# A minibinder against a Sporosarcina Fido domain-containing protein

The target is a Fido domain-containing protein from Sporosarcina, and the sequence used may represent just one of its domains.

Target sequence: MDGNKRLAVELAKALIQNNHVKPVFNKRYDSDANIIVYTIEDNEFSFNDIVYHFVECLKKSKEDH

The site is mostly helical, with one stretch running from target N4 to L15 and another from I50 to K60. Strand residues I40, N43 and F45 and loop residues such as N18, V21 and E41 complete it. The binder is a helical minibinder of 87 residues.

Starting design: MSPYAAFRRLALIFRKVVRRLESGEGDFSMLQRILSRIVSVLIKVIKVPFRAAKEGESEEETEAKLREVMEEEETRRVLEESEKLLQ

Structure prediction before any mutation:
């Protein structure tokens, strides 16, 4: 669909497989769902947070297409 | 070069590496080494504070922090060396 989003997802998948990215399997607030967050040097990111980050970088890289 | 353009350059190298790994094309050890180096840069990029966009941090501050990451010697070497190896 969006080429930037597809690339961002691929980047995020590679990032979370790194030994310095630690998955944490905890509830967020009052949720009944298991939620995975990724800890990077004491900061926590959901997978979607990471994707959003990379999408924004790719969008701002634009000159026109 | 803007730091966002440098990031896109890195992301395109990443995609090329992944596609060659998936096809079995090229030197696996070399491709994995490039991939590992790219991911080390991505870890630094993710720490640039985009996640709190609601707090009014200026785009100029964000860009400056990303520039620091993208202009680090290791990042520049990853871009240059990987492009040569993947030509």
């Amino acid at each position: 669909m969006d080429g930037n989003k597809r690339l961002a997802v691929e980047l995020a998948k590679a990032l979370i497989q790194n030994n310095h990215v630690k998955p944490v399997f905890n509830k967020r607030y009052d949720s009944d769902a298991n939620i995975i967050v990724y800890t990077i040097e004491d900061n926590e990111f959901s997978f979607n947070d990471i994707v959003y980050h990379f999408v924004e970088c790719l969008k701002k890289s634009k000159e026109d297409h | 070069m803007s730091p966002y353009a440098a990031f896109r350059r890195l992301a395109l190298i990443f995609r090329k590496v992944v596609r060659r790994l998936e096809s079995g094309e090229g030197d696996f050890s070399m491709l994995q080494r490039i991939l590992s180096r790219i991911v080390s840069v991505l870890i630094k990029v993710i720490k640039v504070p985009f996640r709190a966009a609601k707090e009014g941090e200026s785009e100029e501050e964000t860009e400056a922090k990303l520039r620091e990451v993208m202009e680090e010697e290791e990042t520049r070497r990853v871009l240059e060396e990987s492009e040569k190896l993947l030509q």

Binder helix 1 initially meets the target through Y4, F7, R8, A11, F14 and R15, and helix 2 through V39, L42, I43, V45, I46, K47 and F50. All structures here are model-generated, and all effects on binding are predicted from them rather than measured. Mutations always refer to the binder, and each mutant is built on the running best and compared with it.

## Helix 1 and the surface around target C57

F7E/L66R is less likely to bind than the starting design, by the model. F7 in helix 1 lies against target L11, F54, C57 and L58. Glutamate hydrogen-bonds to target H53 and keeps C57 but leaves the other three, and the pose shifts. A charge probably suits this nonpolar surface poorly. Position 66, in helix 3, only grazes the target with either side chain.

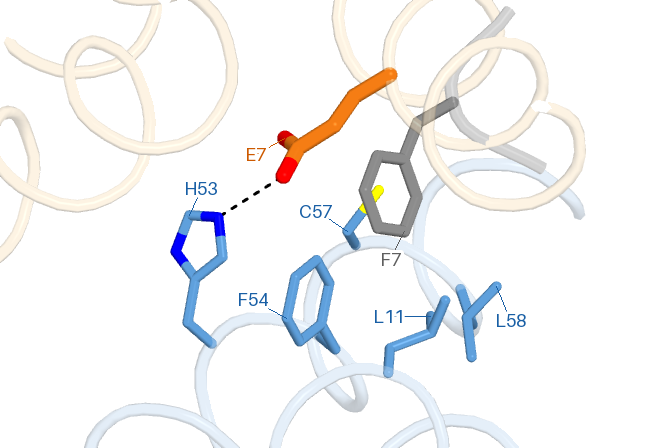
F7E beside target L11, H53, F54, C57 and L58, with the old side chain in gray, the new one in orange and target residues in blue. In every panel, a dashed line is a polar contact in that particular model; the text follows the consensus of the predictions, so the two can differ.

The model rates Y4W/F7M/F14I/R51A much less likely to bind. W4 and I14 keep their predecessors' partners, and A51 gives up only a marginal touch on target N43. The clearest loss is at M7, which no longer reaches target L11 or L58, though its share of the result is uncertain.

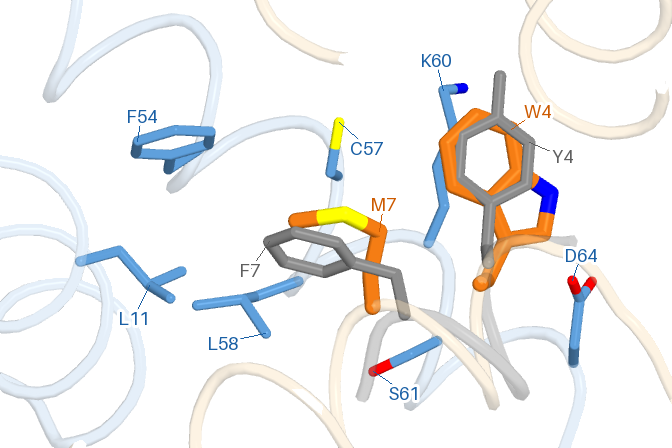
Y4W and F7M near target L11, F54, C57, L58, K60 and S61.

## Helix 2 and the patch around target L15

F7Y/I46D/V48M/E59Q makes binding far less likely in the model. It yields no reliable pose, so its contacts cannot be read. I46 in helix 2 had rested among target L15, F45, I50, H53 and F54, and the cost of burying aspartate there is one plausible cause. V48 and E59 were peripheral, while Y7 adds a hydroxyl at another nonpolar contact.

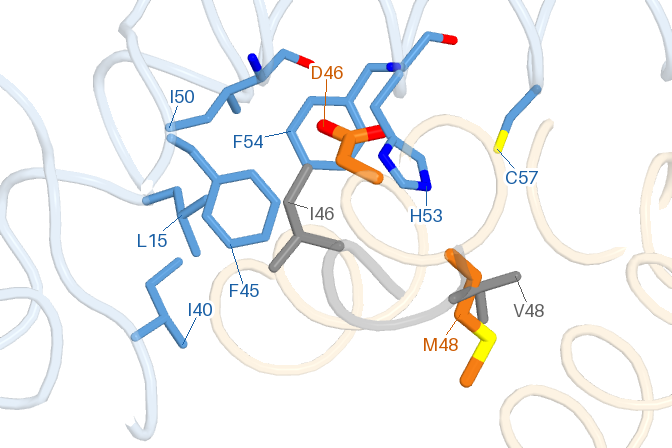
I46D and V48M laid onto the earlier design's pose, near target L15, F45, I50, H53 and F54.

S40D/I46F/K47I/P49L is more likely to bind, by the model, and becomes the running best. All four mutations lie in helix 2. F46 keeps the partners of isoleucine and also reaches target D49. Two positions without steady contacts now engage: D40 hydrogen-bonds to target N18, and L49 lies against target H53 and C57. I47 trades a salt bridge with target E41 for packing on target I40 and N43. Broader nonpolar coverage may help, as may removing a helix proline, but no mutation can be credited alone.

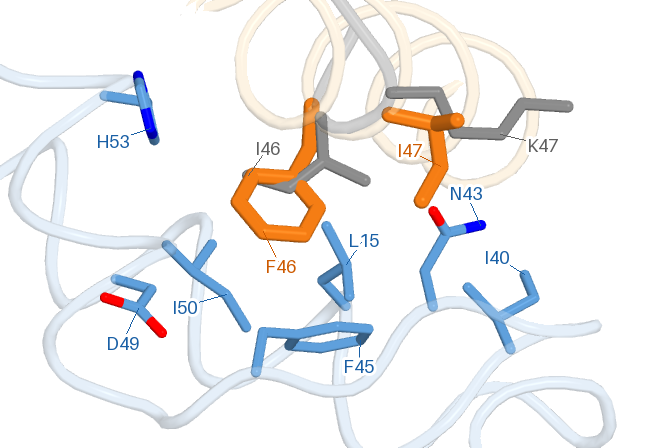
I46F and K47I among target L15, I40, N43, F45, D49, I50 and H53.

With Y4H/I43Y, the modelled likelihood of binding rises, and both mutations join the running best. H4 meets target C57, K60 and S61 just as tyrosine did. Y43 retains target L15 and V21, gives up N18, adds H20 and I40, and hydrogen-bonds to E41. A ring tipped with a hydroxyl seems suited to this border between nonpolar and polar surface. Elsewhere, binder R15 gains a salt bridge with target E10.

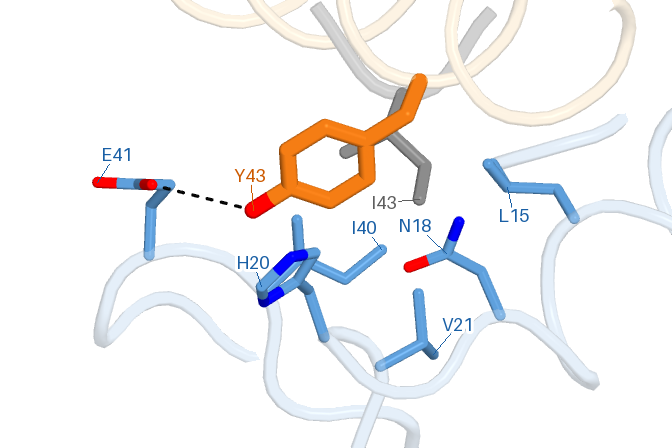
I43Y near target L15, N18, H20, V21, I40 and E41.

F46V/L49Q is predicted to be much less likely to bind. F46 spans target L15, I40, F45, I50, H53 and F54, whereas valine reaches only L15. Q49 keeps target H53 but loses C57. Both mutations withdraw nonpolar surface from neighboring parts of the site, which probably explains the drop.

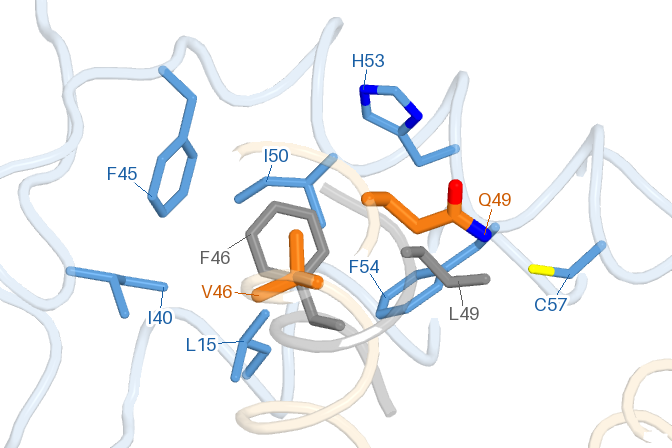
F46V and L49Q beside target L15, F45, I50, H53, F54 and C57.

For H4Q/D40T/F46V/R51H, the computed chance of binding falls sharply. Valine this time touches target L15, I40 and F54 but still misses F45, I50 and H53. T40 loses the hydrogen bond to target N18, and H51 the salt bridge to target E41, while Q4 keeps the existing contacts. Packing and polar losses could both contribute.

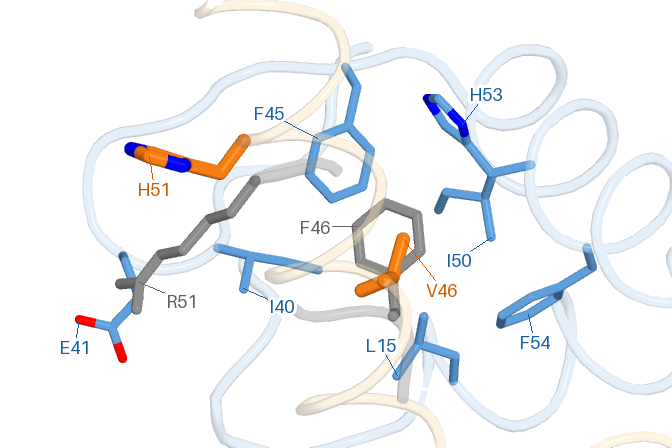
F46V and R51H near target L15, I40, E41, F45, I50 and F54.

A5L/L42R leaves the design far less likely to bind, according to the model. Position 5 barely reaches the target before or after. R42 keeps leucine's contact with target L11 and adds A14, but brings a charge onto nonpolar surface. It may also crowd its neighbors, since binder F14 loses target L11 and binder V39 loses target A14.

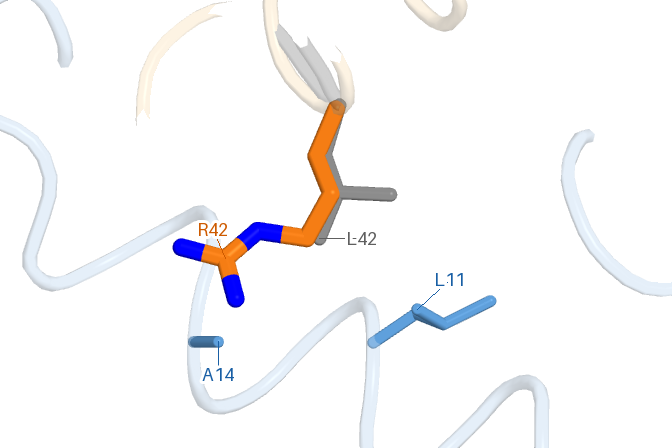
L42R against target L11 and A14.

## Both helices and the surface around target L11

F14N/F46A lowers the predicted likelihood of binding. F14 in helix 1 covers target E10, L11 and A14. Asparagine keeps L11 and hydrogen-bonds to the E10 backbone, but leaves A14. A46 touches only target L15, presumably leaving the patch underfilled. The decline is milder than in the valine mutants, so side-chain size at 46 cannot be the whole explanation.

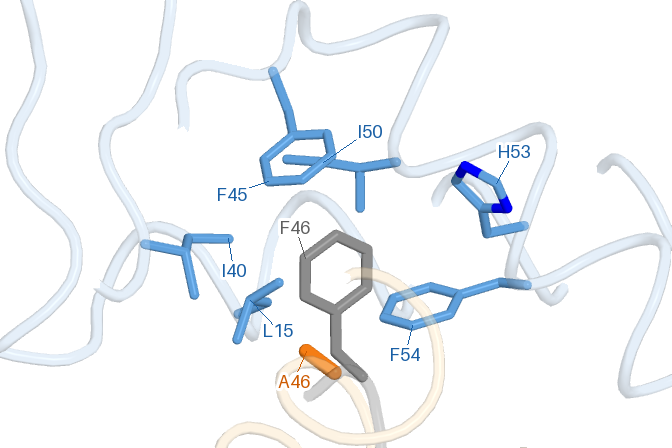
F46A beside target L15, I40, F45, I50, H53 and F54.

By the model, F7L/F14H/F46A/I47K is less likely to bind. L7 loses target F54, H14 loses target L11, and A46 again keeps only target L15. K47 touches target E41, as isoleucine does in the running best, without recovering its original salt bridge. Thinner packing where the three phenylalanines stood is a reasonable explanation.

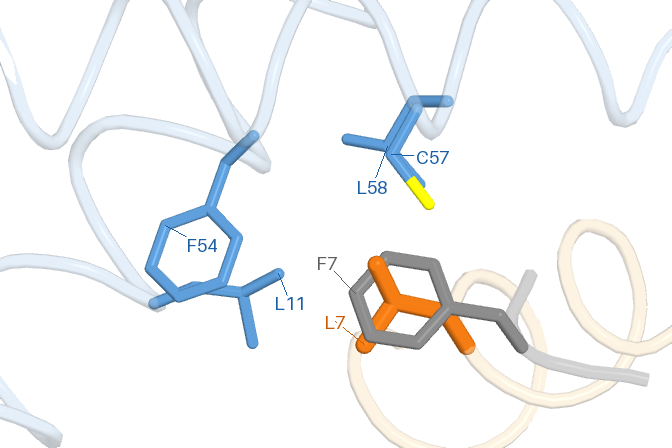
F7L against target L11, F54, C57 and L58.

S2W/L49Q brings a large fall in the modelled chance of binding. Position 2, in a loop, has no steady target contact with either residue. Q49 gains a hydrogen bond to target H53 but again loses C57, and binder R8 loses its hydrogen bonds to target N4 and the L58 backbone. Position 49 is the likelier cause, suggesting that a polar bond cannot replace leucine's packing.

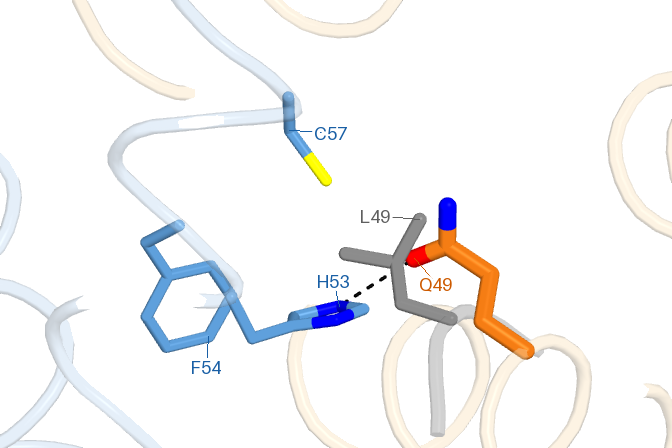
L49Q near target H53, F54 and C57.

The prediction for D40E/L42P/K54R/L66K is that it is much less likely to bind. E40 preserves the hydrogen bond to target N18, R54 loses the one to target N43, and K66 settles against target C57. P42 contacts target L15 instead of L11. Proline lacks a backbone NH and may distort helix 2, which would fit contacts changing as far away as binder H4.

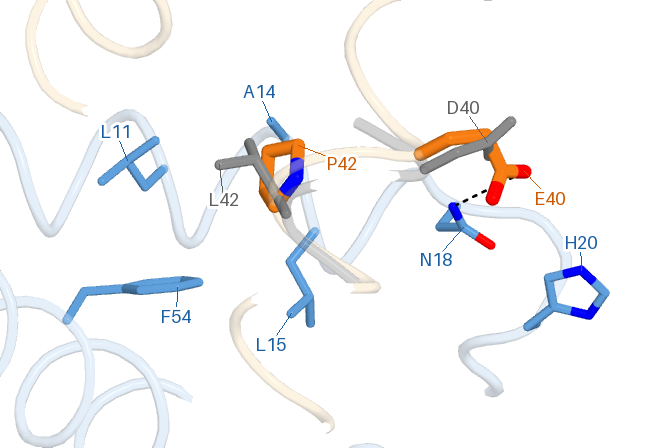
L42P and D40E near target L11, A14, L15, N18 and H20.

F14D/F46I comes out far less likely to bind in the model. D14 only brushes target E10 and A14, leaves L11, and places a negative charge near the acidic E10. I46 holds just target L15 and F54. Nonpolar coverage shrinks on both helices and the salt bridge from binder R15 to target E10 disappears, all plausible contributors.

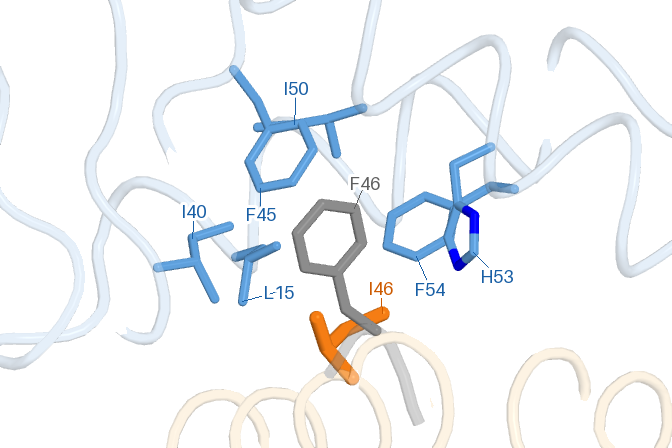
F46I among target L15, I40, F45, I50, H53 and F54.

## The target's strands and loops, and the surface around H53

H4R/F7W/R15I/Y43W is much less likely to bind, the model predicts. W43 spreads onto target I16, N19, F45 and I50, but its hydrogen bond goes to N19 instead of E41, and the pose shifts. W7 keeps the same partners, R4 sits close to the like-charged target K60, and I15 cannot form the salt bridge to target E10. Binder R8 also loses its hydrogen bonds. The broader reach of W43 apparently does not offset these disruptions.

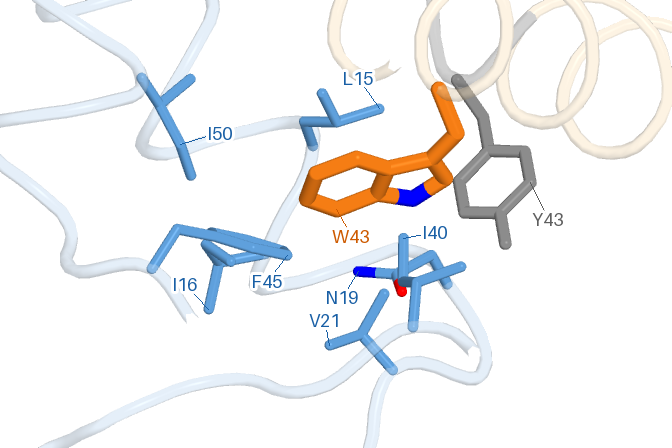
Y43W among target L15, I16, N19, V21, I40, F45 and I50.

Y43I/F46I, which restores two starting residues, is modelled as less likely to bind. I43 regains target N18 but loses H20, I40 and the hydrogen bond to E41. I46 keeps most of the patch here, missing only target I40. Binder F50 and R51 also lose target E41, so the aromatic pair may help hold helix 2 against this edge of the site.

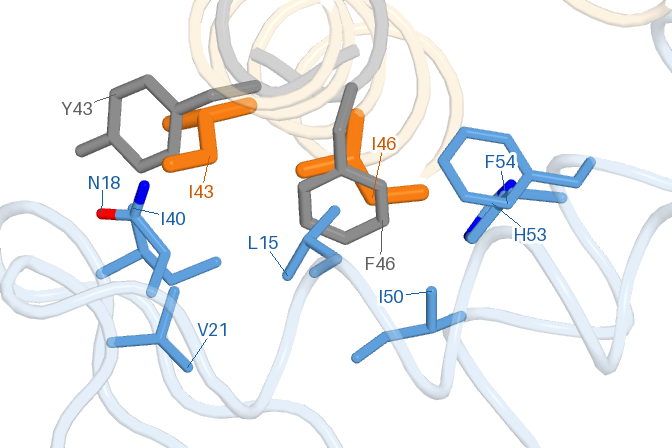
F46I and Y43I near target L15, N18, V21, I40, I50, H53 and F54.

With F7M/L12K/R15K/L49H, the predicted chance of binding drops steeply. M7 again misses target L11, and K12 loses a faint touch on target L7. K15 stays against target L7 without the salt bridge to E10, while H49 keeps target C57 but loses H53. Several modest losses may be adding up.

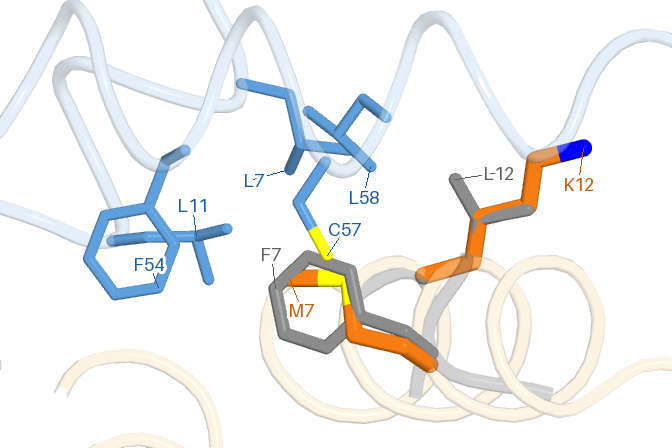
F7M and L12K near target L7, L11, F54, C57 and L58.

F7W/L49V is less likely to bind, going by the model. W7 touches the same target residues as phenylalanine, so its contacts reveal no fault. The shorter V49 retains target C57 but not H53, which may account for the decline. The salt bridge to target E10 passes from binder R15 to R19.

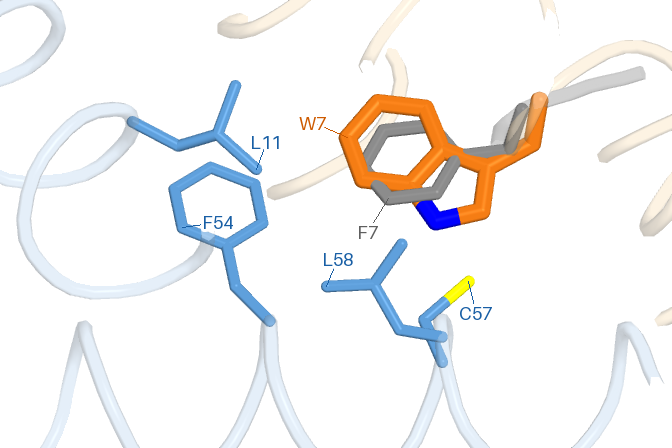
F7W against target L11, F54, C57 and L58.

The model finds H4Y/F14H/F46L/I47L less likely to bind. Y4, H14 and L46 all keep their predecessors' partners, and L47 moves from target E41 to I40. These contacts explain little, although the hydrogen bonds from binder D40 to target N18 and from binder Y43 to target E41 both disappear.

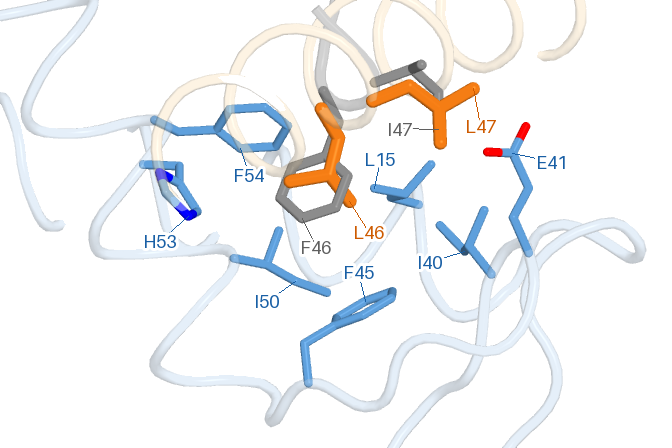
F46L and I47L near target L15, I40, E41, F45, I50, H53 and F54.

## The whole interface

The best design overall carries Y4H/S40D/I43Y/I46F/K47I/P49L. By the model it is far more likely to bind than the starting design, and its interface is predicted with confidence.

Final design: MSPHAAFRRLALIFRKVVRRLESGEGDFSMLQRILSRIVDVLYKVFIVLFRAAKEGESEEETEAKLREVMEEEETRRVLEESEKLLQ

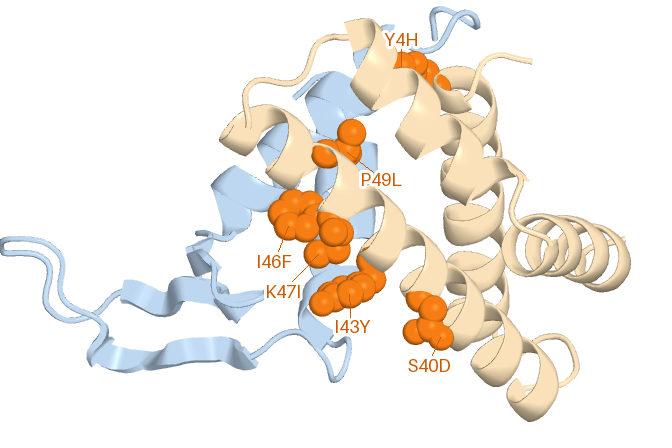
The final complex, with the target in pale blue, the binder in pale orange and side chains that differ from the start as orange spheres.

Because mutations always came in groups, preferences at single positions are inferences. The predictions favor a nonpolar center on the binder: phenylalanine at 46 over target L15, F45, I50 and F54, at 7 against target L11, F54, C57 and L58, and at 14 over target L11 and A14. Leucine suits 42, against target L11, and 49, where it spans target H53 and C57. Tyrosine at 43 combines packing on target L15 and V21 with a hydrogen bond to E41.

Around that center, the favored design pairs binder R8 with target N4, S61 and the L58 backbone, R15 with target E10, D40 with target N18, R51 with target E41, and K54 with target N43.

The predictions argue against charges at binder positions 7, 14, 42 and 46, proline at 42, smaller side chains at 46, and polar or shorter ones at 49. Extra bulk is no sure remedy, since mutants with tryptophan at 7 or 43 are also predicted to be less likely to bind.